The target was the heme NO-binding domain-containing protein of a Euryarchaeota archaeon.

Target sequence: MESVRRDSVDEGFTLNSLANRQFMQYTEWDRLEAKIGFMTVRHRFFRAMLAKLSDEEIAAIGREQGPSEAREYILLRWTTVTLDHFISFVENYARFATQFQLEHHETGEHVLILVHPLGEKWSIYLEAFMTAALDSLFGIRPRVQRTDESLALTFAGPVS

Starting sequence of the 63-residue binder: MGYIEKYSKLTDAELEEAHAGFKATHDELMAGPPSEEDQERIRRIRLIMAVIEVILNERAAAR

Backbone model:
């Protein structure tokens, strides 16, 4: 699974490789989605809802949701809570029009990058969500870089 | 090979030039309604720009 995910972010992979990756993600995610209660909304509507909340209100929701959402998903999907499982959770969670990339800094640190079209409020939510989850689950406190359309988290992680 | 490995080989000046070029392409694509193919290009460009920003910010912090 890990090597398939890394290969799928290569710009040169084949149509067969892309189709197989989409099928695998669909089957794994959709079984859990039905149990957890996800729904589809339009980006325009979601952005309008986010705009009604202050930055602090959004951050508070992210801090509250991050640890519990990540733990619930990871336990249901993989039974144990590890950093590798968390990274896989984030990749699956990003299917909502968010692009996920795991990179490695020259120092060996992980760089977790999320890119999206949903504006600053969503970046604030993601930052609060991710930092609260990493701290609660693993005691990790990342360096954060945030823009209106992206979030990058840099952290040293143990090999889980 | 990841984008951080690829772009970490460039100087600050080369990174800033690449970022500006990607930004310009991004803005051109966003000026009209993007096709499905253009949407994929936009997503990739945003990721590369985010990578370049990480590298530049980390280098600035190390100075």
């Amino acid at each position: 699974m890990e090597s398939v995910r890394r290969d799928s972010v290569d710009e040169g992979f084949t149509l067969n490789s892309l189709a197989n990756r989409q099928f695998m993600q669909y089957t794994e995610w959709d079984r859990l989605e039905a149990k957890i209660g996800f729904m589809t909304v339009r980006h325009r509507f979601f952005r309008a809802m986010l705009a009604k909340l202050s930055d602090e209100e959004i951050a508070a929701i992210g801090r509250e949701q991050g640890p519990s959402e990540a733990r619930e998903y990871i336990l249901l999907r993989w039974t144990t809570v590890t950093l590798d499982h968390f990274i896989s959770f984030v990749e699956n969670y990003a299917r909502f029009a968010t692009q996920f990339q795991l990179e490695h800094h020259e120092t060996g640190e992980h760089v977790l990058i999320l890119v999206h079209p949903l504006g600053e409020k969503w970046s604030i939510y993601l930052e609060a969500f991710m930092t609260a989850a990493l701290d609660s689950l693993f005691g990790i406190r990342p360096r954060v870089q945030r823009t209106d359309e992206s979030l990058a988290l840099t952290f040293a992680g143990p090999v889980s | 090979m990841g984008y951080i490995e690829k772009y970490s080989k460039l100087t600050d000046a080369e990174l800033e030039e690449a970022h500006a070029g990607f930004k310009a392409t991004h803005d051109e694509l966003m000026a009209g309604p993007p096709s499905e193919e253009d949407q994929e290009r936009i997503r990739r460009i945003r990721l590369i720009m985010a990578v370049i920003e990480v590298i530049l910010n980390e280098r600035a912090a190390a100075r």

All structures were computer models, and the binding outcomes drawn from them were predictions rather than measurements.

## Design 1: Arg46Gln

Arg46Gln, in the binder's third helix, was predicted to be unfavorable for binding. Arg46 had rested against the target's Val115 and formed a salt bridge with its Glu149, whereas the variant could not be placed reliably on the target. Losing the positive charge may have removed an anchor, and the starting design was kept.

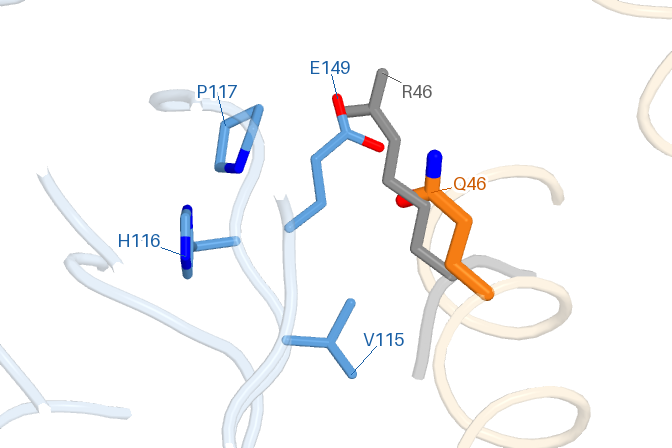
Arg46Gln near the target's Val115, Pro117 and Glu149, with the old side chain gray, the new one orange and target residues blue. Only one of the repeated predictions is pictured each time, with dashes for its possible hydrogen bonds; the discussion ignores those that don't recur across predictions.

## Design 2: Met1Ser and Asn57Thr

Predicted binding by the Met1Ser and Asn57Thr variant surpassed that of the starting design. At the binder's N-terminus, Met1 had made no lasting contact, but Ser1 hydrogen-bonded to the target's Glu103, as did the backbone of Gly2. In the third helix, Thr57 still touched the target's Gln145 but lacked the hydrogen bond of Asn57. The new terminal bonds may have outweighed that loss. Both changes were carried forward.

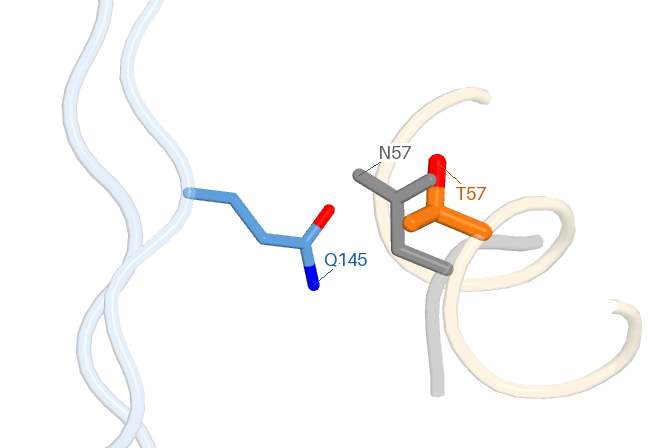
Asn57Thr beside the target's Gln145.

## Design 3: Gly2Arg and Ala50Glu

Compared with the best design so far, the binder carrying Gly2Arg and Ala50Glu showed a large loss of predicted affinity. Gly2 had bonded to the target's Glu103, and Ala50, in the third helix, had grazed its Ile113, Val115 and Ser150. The variant had no dependable modeled position. A carboxylate may have been ill suited to that largely nonpolar patch, or arginine may have restricted the terminal backbone. Neither change was kept.

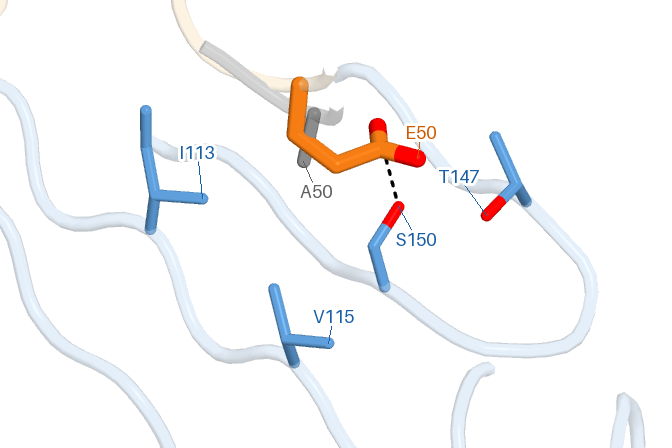
Ala50Glu near the target's Ile113, Val115 and Ser150.

## Design 4: Val51Ala

Taken alone, Val51Ala was expected to bind much less tightly than the best design so far. Val51, in the third helix, had lain against the target's Glu103 and Ile113, and with alanine the binding arrangement became uncertain. Valine's methyl groups probably supplied nonpolar contact that alanine was too short to provide. Valine stayed.

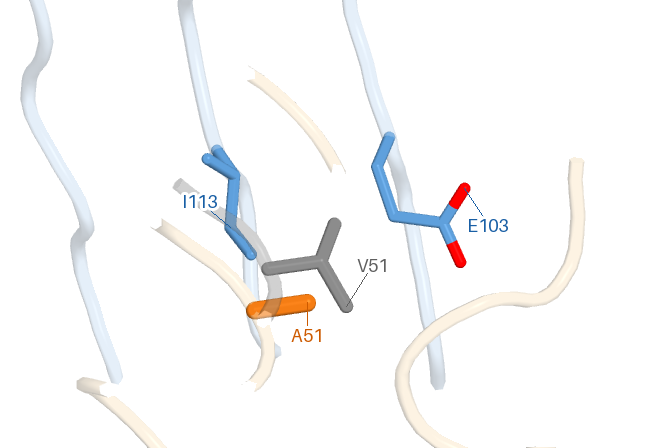
Val51Ala beside the target's Glu103 and Ile113.

## Design 5: Ile4Tyr and Glu5Ala

Versus the best design so far, Ile4Tyr with Glu5Ala bound far better in the prediction. Both sat in the binder's first helix. Like isoleucine, Tyr4 made a backbone hydrogen bond to the target's Glu103 and lay against Glu103, His105, Val111 and Ile113. Residue 5 only brushed the target's His105 in either form, and the binder's Tyr3 lost its packing against Glu103.

These contacts did not explain the gain. The broad ring may have covered the strand surface better, or removing a negative charge near Glu103 may have helped. Both changes were carried forward.

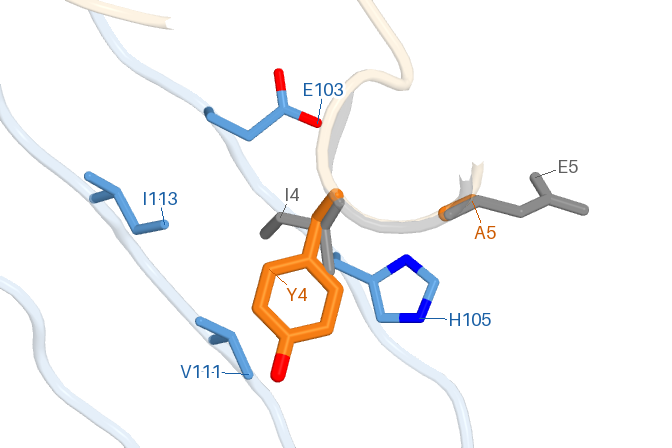
Ile4Tyr and Glu5Ala with the target's Glu103, His105, Val111 and Ile113.

## Design 6: Ser1Arg

Introducing Ser1Arg gave looser predicted binding than the best design so far. Serine's hydrogen bond to the target's Glu103 gave way to a glancing contact, and the binder's Tyr4 slipped off the target's Ile113. Despite its complementary charge, arginine formed no salt bridge, suggesting that a short polar residue fitted better. Serine was retained.

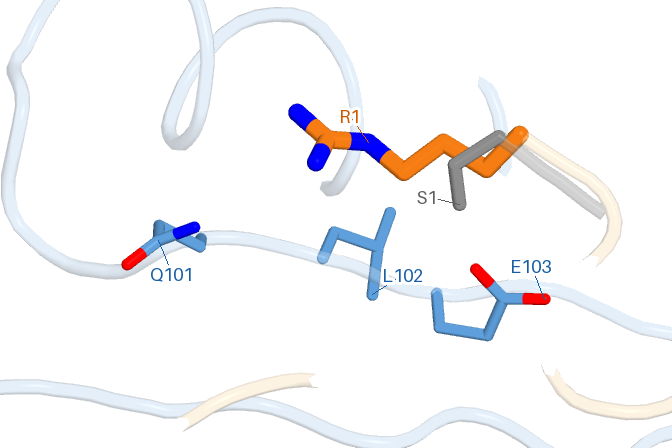
Ser1Arg near the target's Gln101, Leu102 and Glu103.

## Design 7: Arg46Val and Glu53Val

Arg46Val with Glu53Val was predicted to be strongly unfavorable relative to the best design so far. Both old residues, in the third helix, had touched the target only lightly by this stage. Val46 settled against the target's Val115 and Glu149, and Val53 against its Gln145, but the binder shifted.

Its His26 gained a hydrogen bond to the target's Glu149, and its Leu47 reached Ile113. However, Tyr4 left the target's Val111 and Ile113, Arg43 lost its backbone bond to the target's Gln101, and Glu58 approached the target's like-charged Glu109. Local packing apparently came at the expense of the wider fit, and the pair was dropped.

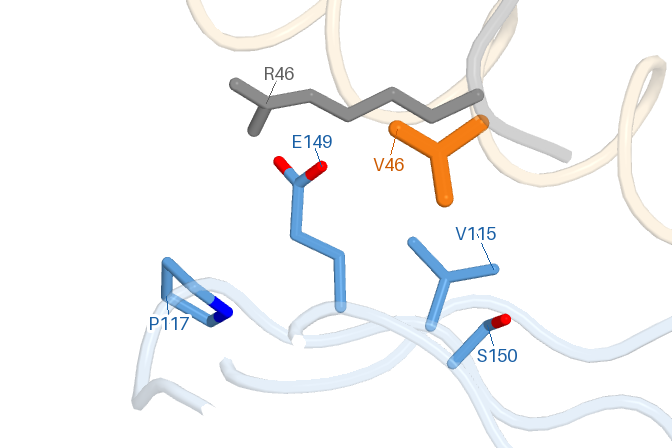
Arg46Val near the target's Val115, Pro117 and Glu149.

## Design 8: Val54Ser and Glu58Asp

Computed binding by the Val54Ser and Glu58Asp variant fell far behind that of the best design so far. Val54 had nestled against the target's Ile113, Gln145 and Ala152, which the smaller, polar serine only skimmed. One helical turn later, Asp58 kept the hydrogen bond to Gln145 but lost the salt bridge to the target's Arg143, probably for lack of reach. Either loss could have mattered, and neither change was kept.

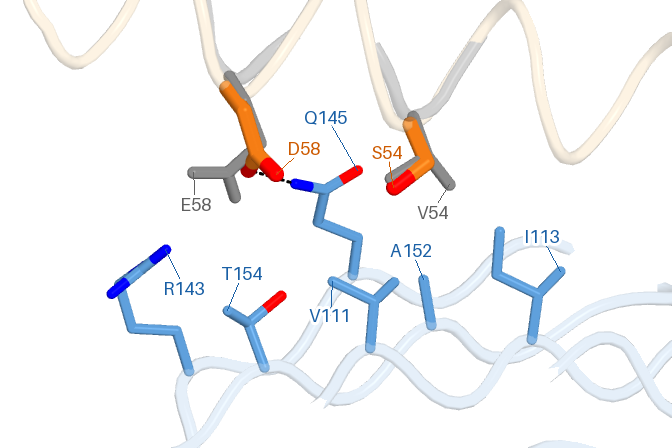
Val54Ser and Glu58Asp with the target's Ile113, Arg143, Gln145 and Ala152.

## Design 9: Ser1Gln and Tyr4Phe

In comparison to the best design so far, the binder carrying Ser1Gln and Tyr4Phe lost much of its predicted affinity. Gln1 gave up serine's hydrogen bond to the target's Glu103. Phe4 preserved tyrosine's contacts, and the binder's Leu47 newly touched Glu103. The lost terminal bond offered one explanation and the missing tyrosine hydroxyl another. The pair was discarded.

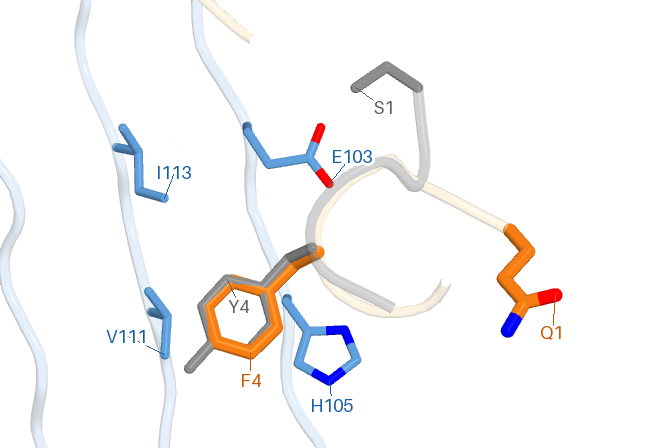
Tyr4Phe and Ser1Gln with the target's Glu103, His105, Val111 and Ile113.

## Design 10: Tyr3Leu and Tyr4Phe

The Tyr3Leu and Tyr4Phe variant was expected to bind far less tightly than the best design so far. Both positions lost their backbone hydrogen bonds to the target's Glu103, although Phe4 kept its side-chain packing. In the third helix, Arg46 gained contact with the target's Val115, but Arg43 lost its bond to Gln101, Val51 left Glu103, Val54 left Ala152, and Glu58 neared the target's acidic Glu109. Disturbing the first helix thus seemed to unsettle the third. Both tyrosines stayed.

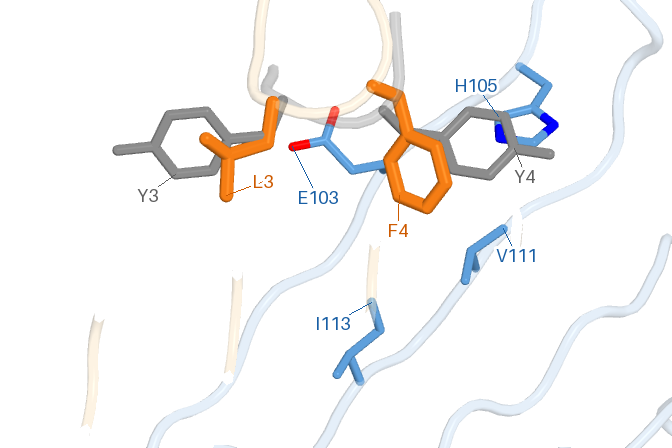
Tyr4Phe and Tyr3Leu with the target's Glu103, His105, Val111 and Ile113.

## Design 11: Gly2Asp and Arg46Val

Against the best design so far, Gly2Asp with Arg46Val bound far worse in the model. Asp2 lost glycine's backbone bond to the target's Glu103, perhaps through charge repulsion, and Tyr4 lost its hold on the target's Glu103 and Val111. Val46 again pressed against Val115 and Glu149. The binder's His26, Leu47 and Glu53 gained contacts with Glu149, Ile113 and Gln145, respectively, but these apparently could not compensate. Neither change was adopted.

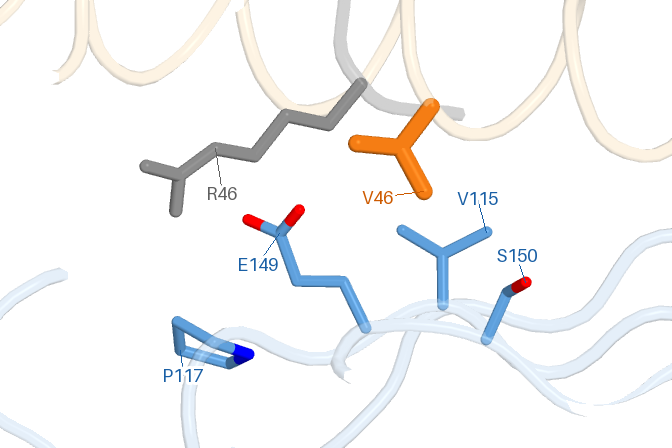
Arg46Val beside the target's Val115, Glu149 and Ser150.

## Design 12: Leu47Ile and Val54Met

Introducing Leu47Ile and Val54Met made predicted binding much looser than in the best design so far. Leu47 had rested on the target's Val115, and Val54 on its Ile113, Gln145 and Ala152, but the variant found no trustworthy placement. Both replacements were hydrophobic, so shape was the likelier problem, through either isoleucine's earlier branch or methionine's length. The pair was set aside.

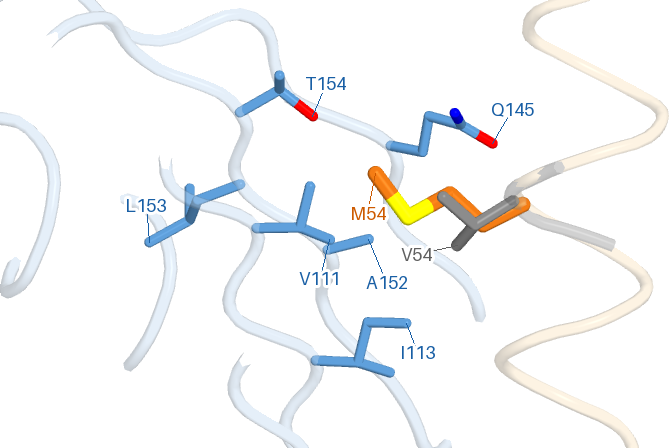
Val54Met near the target's Ile113, Gln145 and Ala152.

## Design 13: Thr57Asn

Thr57Asn, which restored the starting residue, was predicted to be favorable relative to the best design so far. Thr57 had by then acquired a hydrogen bond to the target's Gln145, and Asn57 bonded to and touched the same residue, so the contacts left the gain unexplained. An amide, able to donate and accept hydrogen bonds, may have paired better with glutamine. The result also hinted that Met1Ser had driven the gain in Design 2, although the background differed. Asn57 was carried forward.

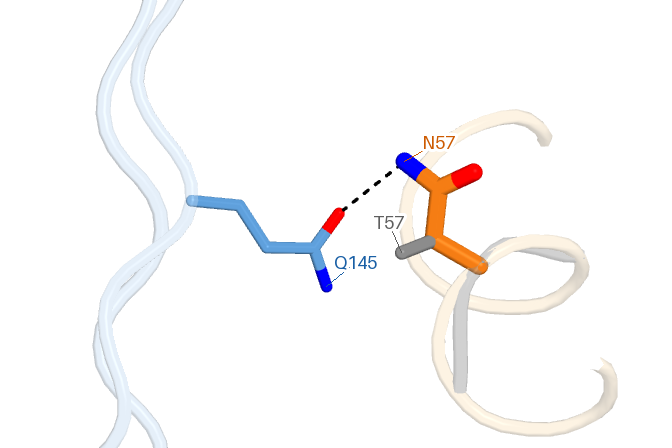
Thr57Asn beside the target's Gln145.

## Design 14: Ser1Met and Val51Ile

Predicted binding by the Ser1Met and Val51Ile variant trailed that of the best design so far. The backbones of residues 1 and 2 both lost their bonds to the target's Glu103, while Ile51 kept valine's contacts with Glu103 and Ile113. This pointed toward the terminus, though a cost from the larger isoleucine could not be excluded. Neither change was kept.

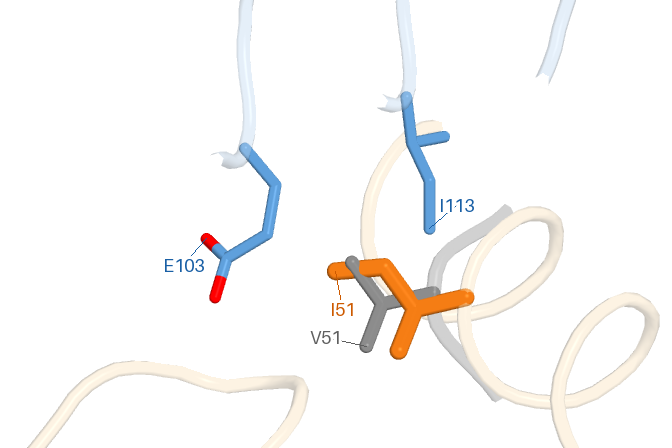
Val51Ile beside the target's Glu103 and Ile113.

## Design 15: Arg43Asn

Compared with the best design so far, the binder carrying Arg43Asn showed a loss of computed affinity. This third-helix position kept both its backbone hydrogen bond and its packing with the target's Gln101, so the contacts gave no clear cause. Arginine's charge or its greater tendency to form helices may have contributed, and it was retained.

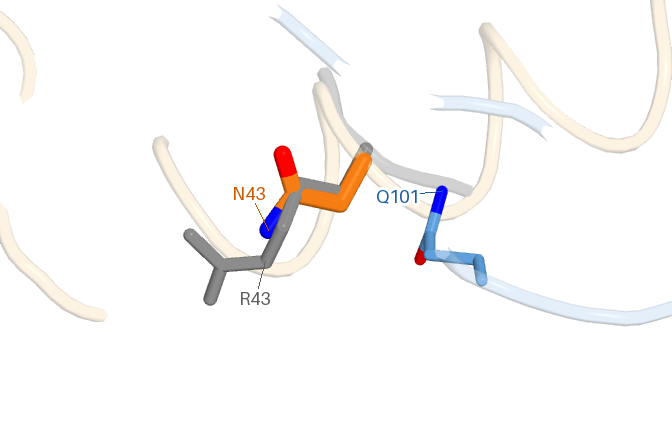
Arg43Asn beside the target's Gln101.

## Design 16: Tyr4Gln

On its own, Tyr4Gln was expected to bind much less tightly than the best design so far. Gln4 kept tyrosine's contacts, reached the target's Ile113 and hydrogen-bonded to the backbone of its Val111. The binder's Leu47 also met the target's Glu103, but Gly2 lost its bond there. The added contacts apparently could not replace a broad, rigid ring and a well-seated terminus. Tyrosine stayed.

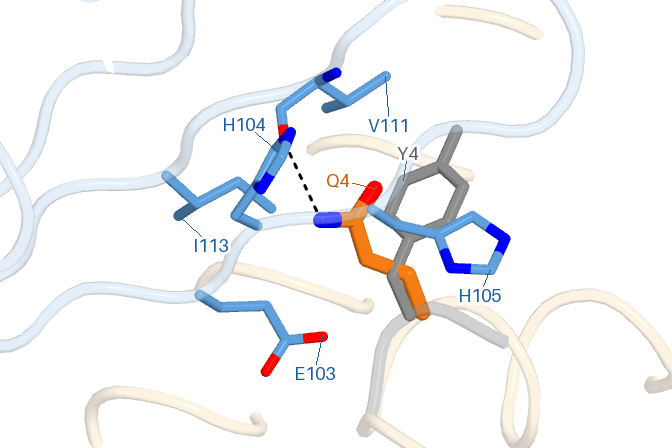
Tyr4Gln with the target's Glu103, His105, Val111 and Ile113.

## Design 17: Ser1Met and Tyr4Phe

Versus the best design so far, Ser1Met with Tyr4Phe was modeled as binding far worse. Residues 1 and 2 again lost their backbone bonds to the target's Glu103, while Phe4 reproduced tyrosine's contacts. The drop exceeded that in Design 14, which shared Ser1Met, hinting that the tyrosine hydroxyl mattered, although Tyr4Phe was never tested alone. The pair was dropped.

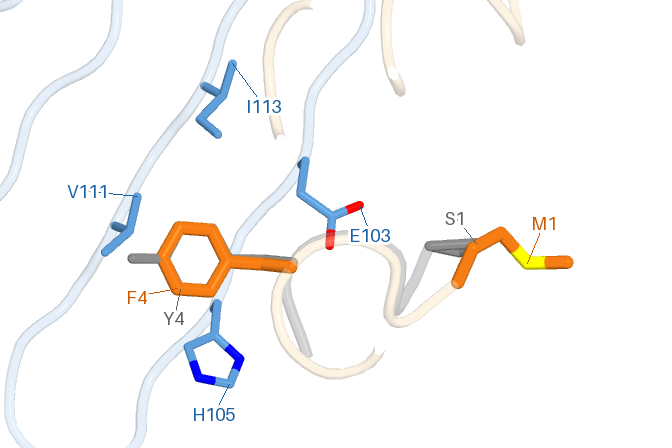
Tyr4Phe and Ser1Met with the target's Glu103, His105 and Val111.

## Design 18: Ala5Pro

Introducing Ala5Pro gave much looser predicted binding than the best design so far. Proline lay more fully against the target's His105 than alanine had, which did not account for the loss. Its ring constrains the backbone and leaves no amide hydrogen, so it may have distorted the first helix beside Tyr4. Alanine was retained.

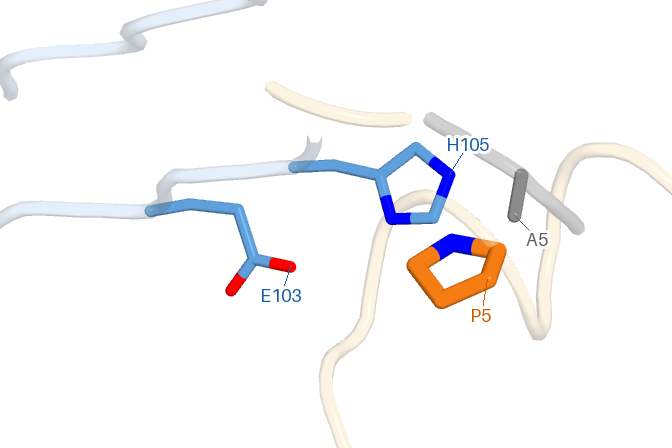
Ala5Pro near the target's Glu103 and His105.

## Design 19: Tyr3His

Tyr3His was predicted to be unfavorable relative to the best design so far. His3 kept the backbone bond to the target's Glu103 and added packing against it, leaving the loss without an evident cause at the interface. The larger tyrosine may have supported the first helix better, and it was kept.

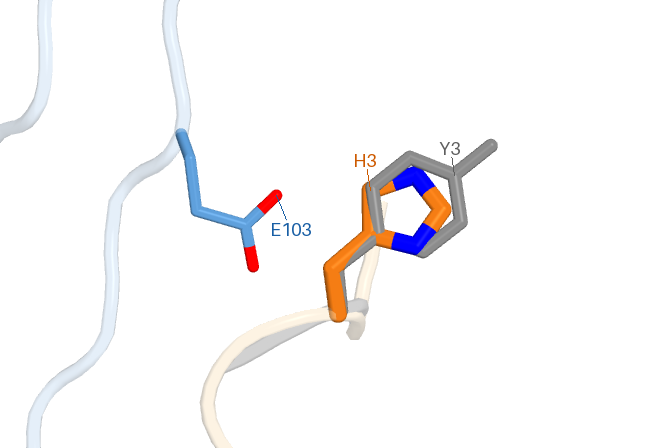
Tyr3His beside the target's Glu103.

## The resulting binder

Design 13 was the best overall. It differed from the start by Met1Ser, Ile4Tyr and Glu5Ala, had a confidently modeled interface, and was predicted to bind far better.

Final sequence: SGYYAKYSKLTDAELEEAHAGFKATHDELMAGPPSEEDQERIRRIRLIMAVIEVILNERAAAR

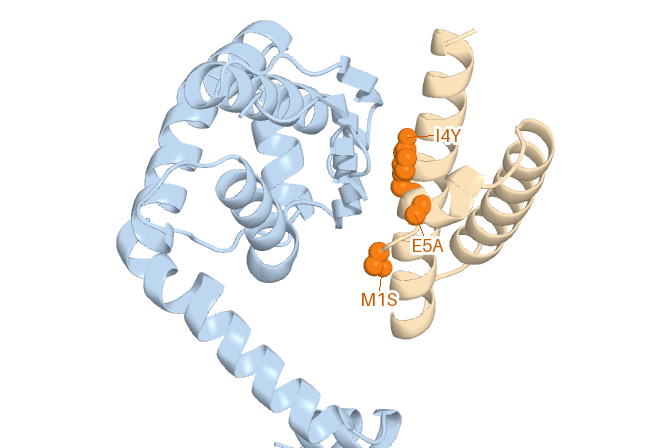
The final complex, with the target pale blue, the binder pale orange and the side chains that differ from the start as orange spheres.

## What the predictions favored

The predictions favored a binder that met the target's strands with its N-terminus and third helix. The backbones of binder residues 1 to 4 converged on the target's Glu103, an arrangement best served by small Ser1 and Gly2, followed by Tyr3. Position 4 favored tyrosine over the target's His105 and Val111, with alanine beside it at position 5.

Along the third helix, the preferred center was hydrophobic and closely fitted: Leu47 on the target's Val115, Val51 on its Ile113, and Val54 between its Ile113, Gln145 and Ala152. Polar residues flanked this center, with Arg43 at the target's Gln101, Arg46 near its Glu149, an amide at position 57 facing its Gln145, and Glu58 long enough to reach its Arg143.

The predictions disfavored proline at position 5, glutamine at position 4, a smaller residue at position 51, a long side chain at position 1, and the tested replacements of Tyr3, Arg43 and Arg46. Charge at position 2 or 50, phenylalanine at 4, aspartate at 58 and reshaping of 47 or 54 also fared poorly, though only alongside other changes. Extra local contacts brought no predicted benefit when the N-terminal bonds to the target's Glu103 were lost.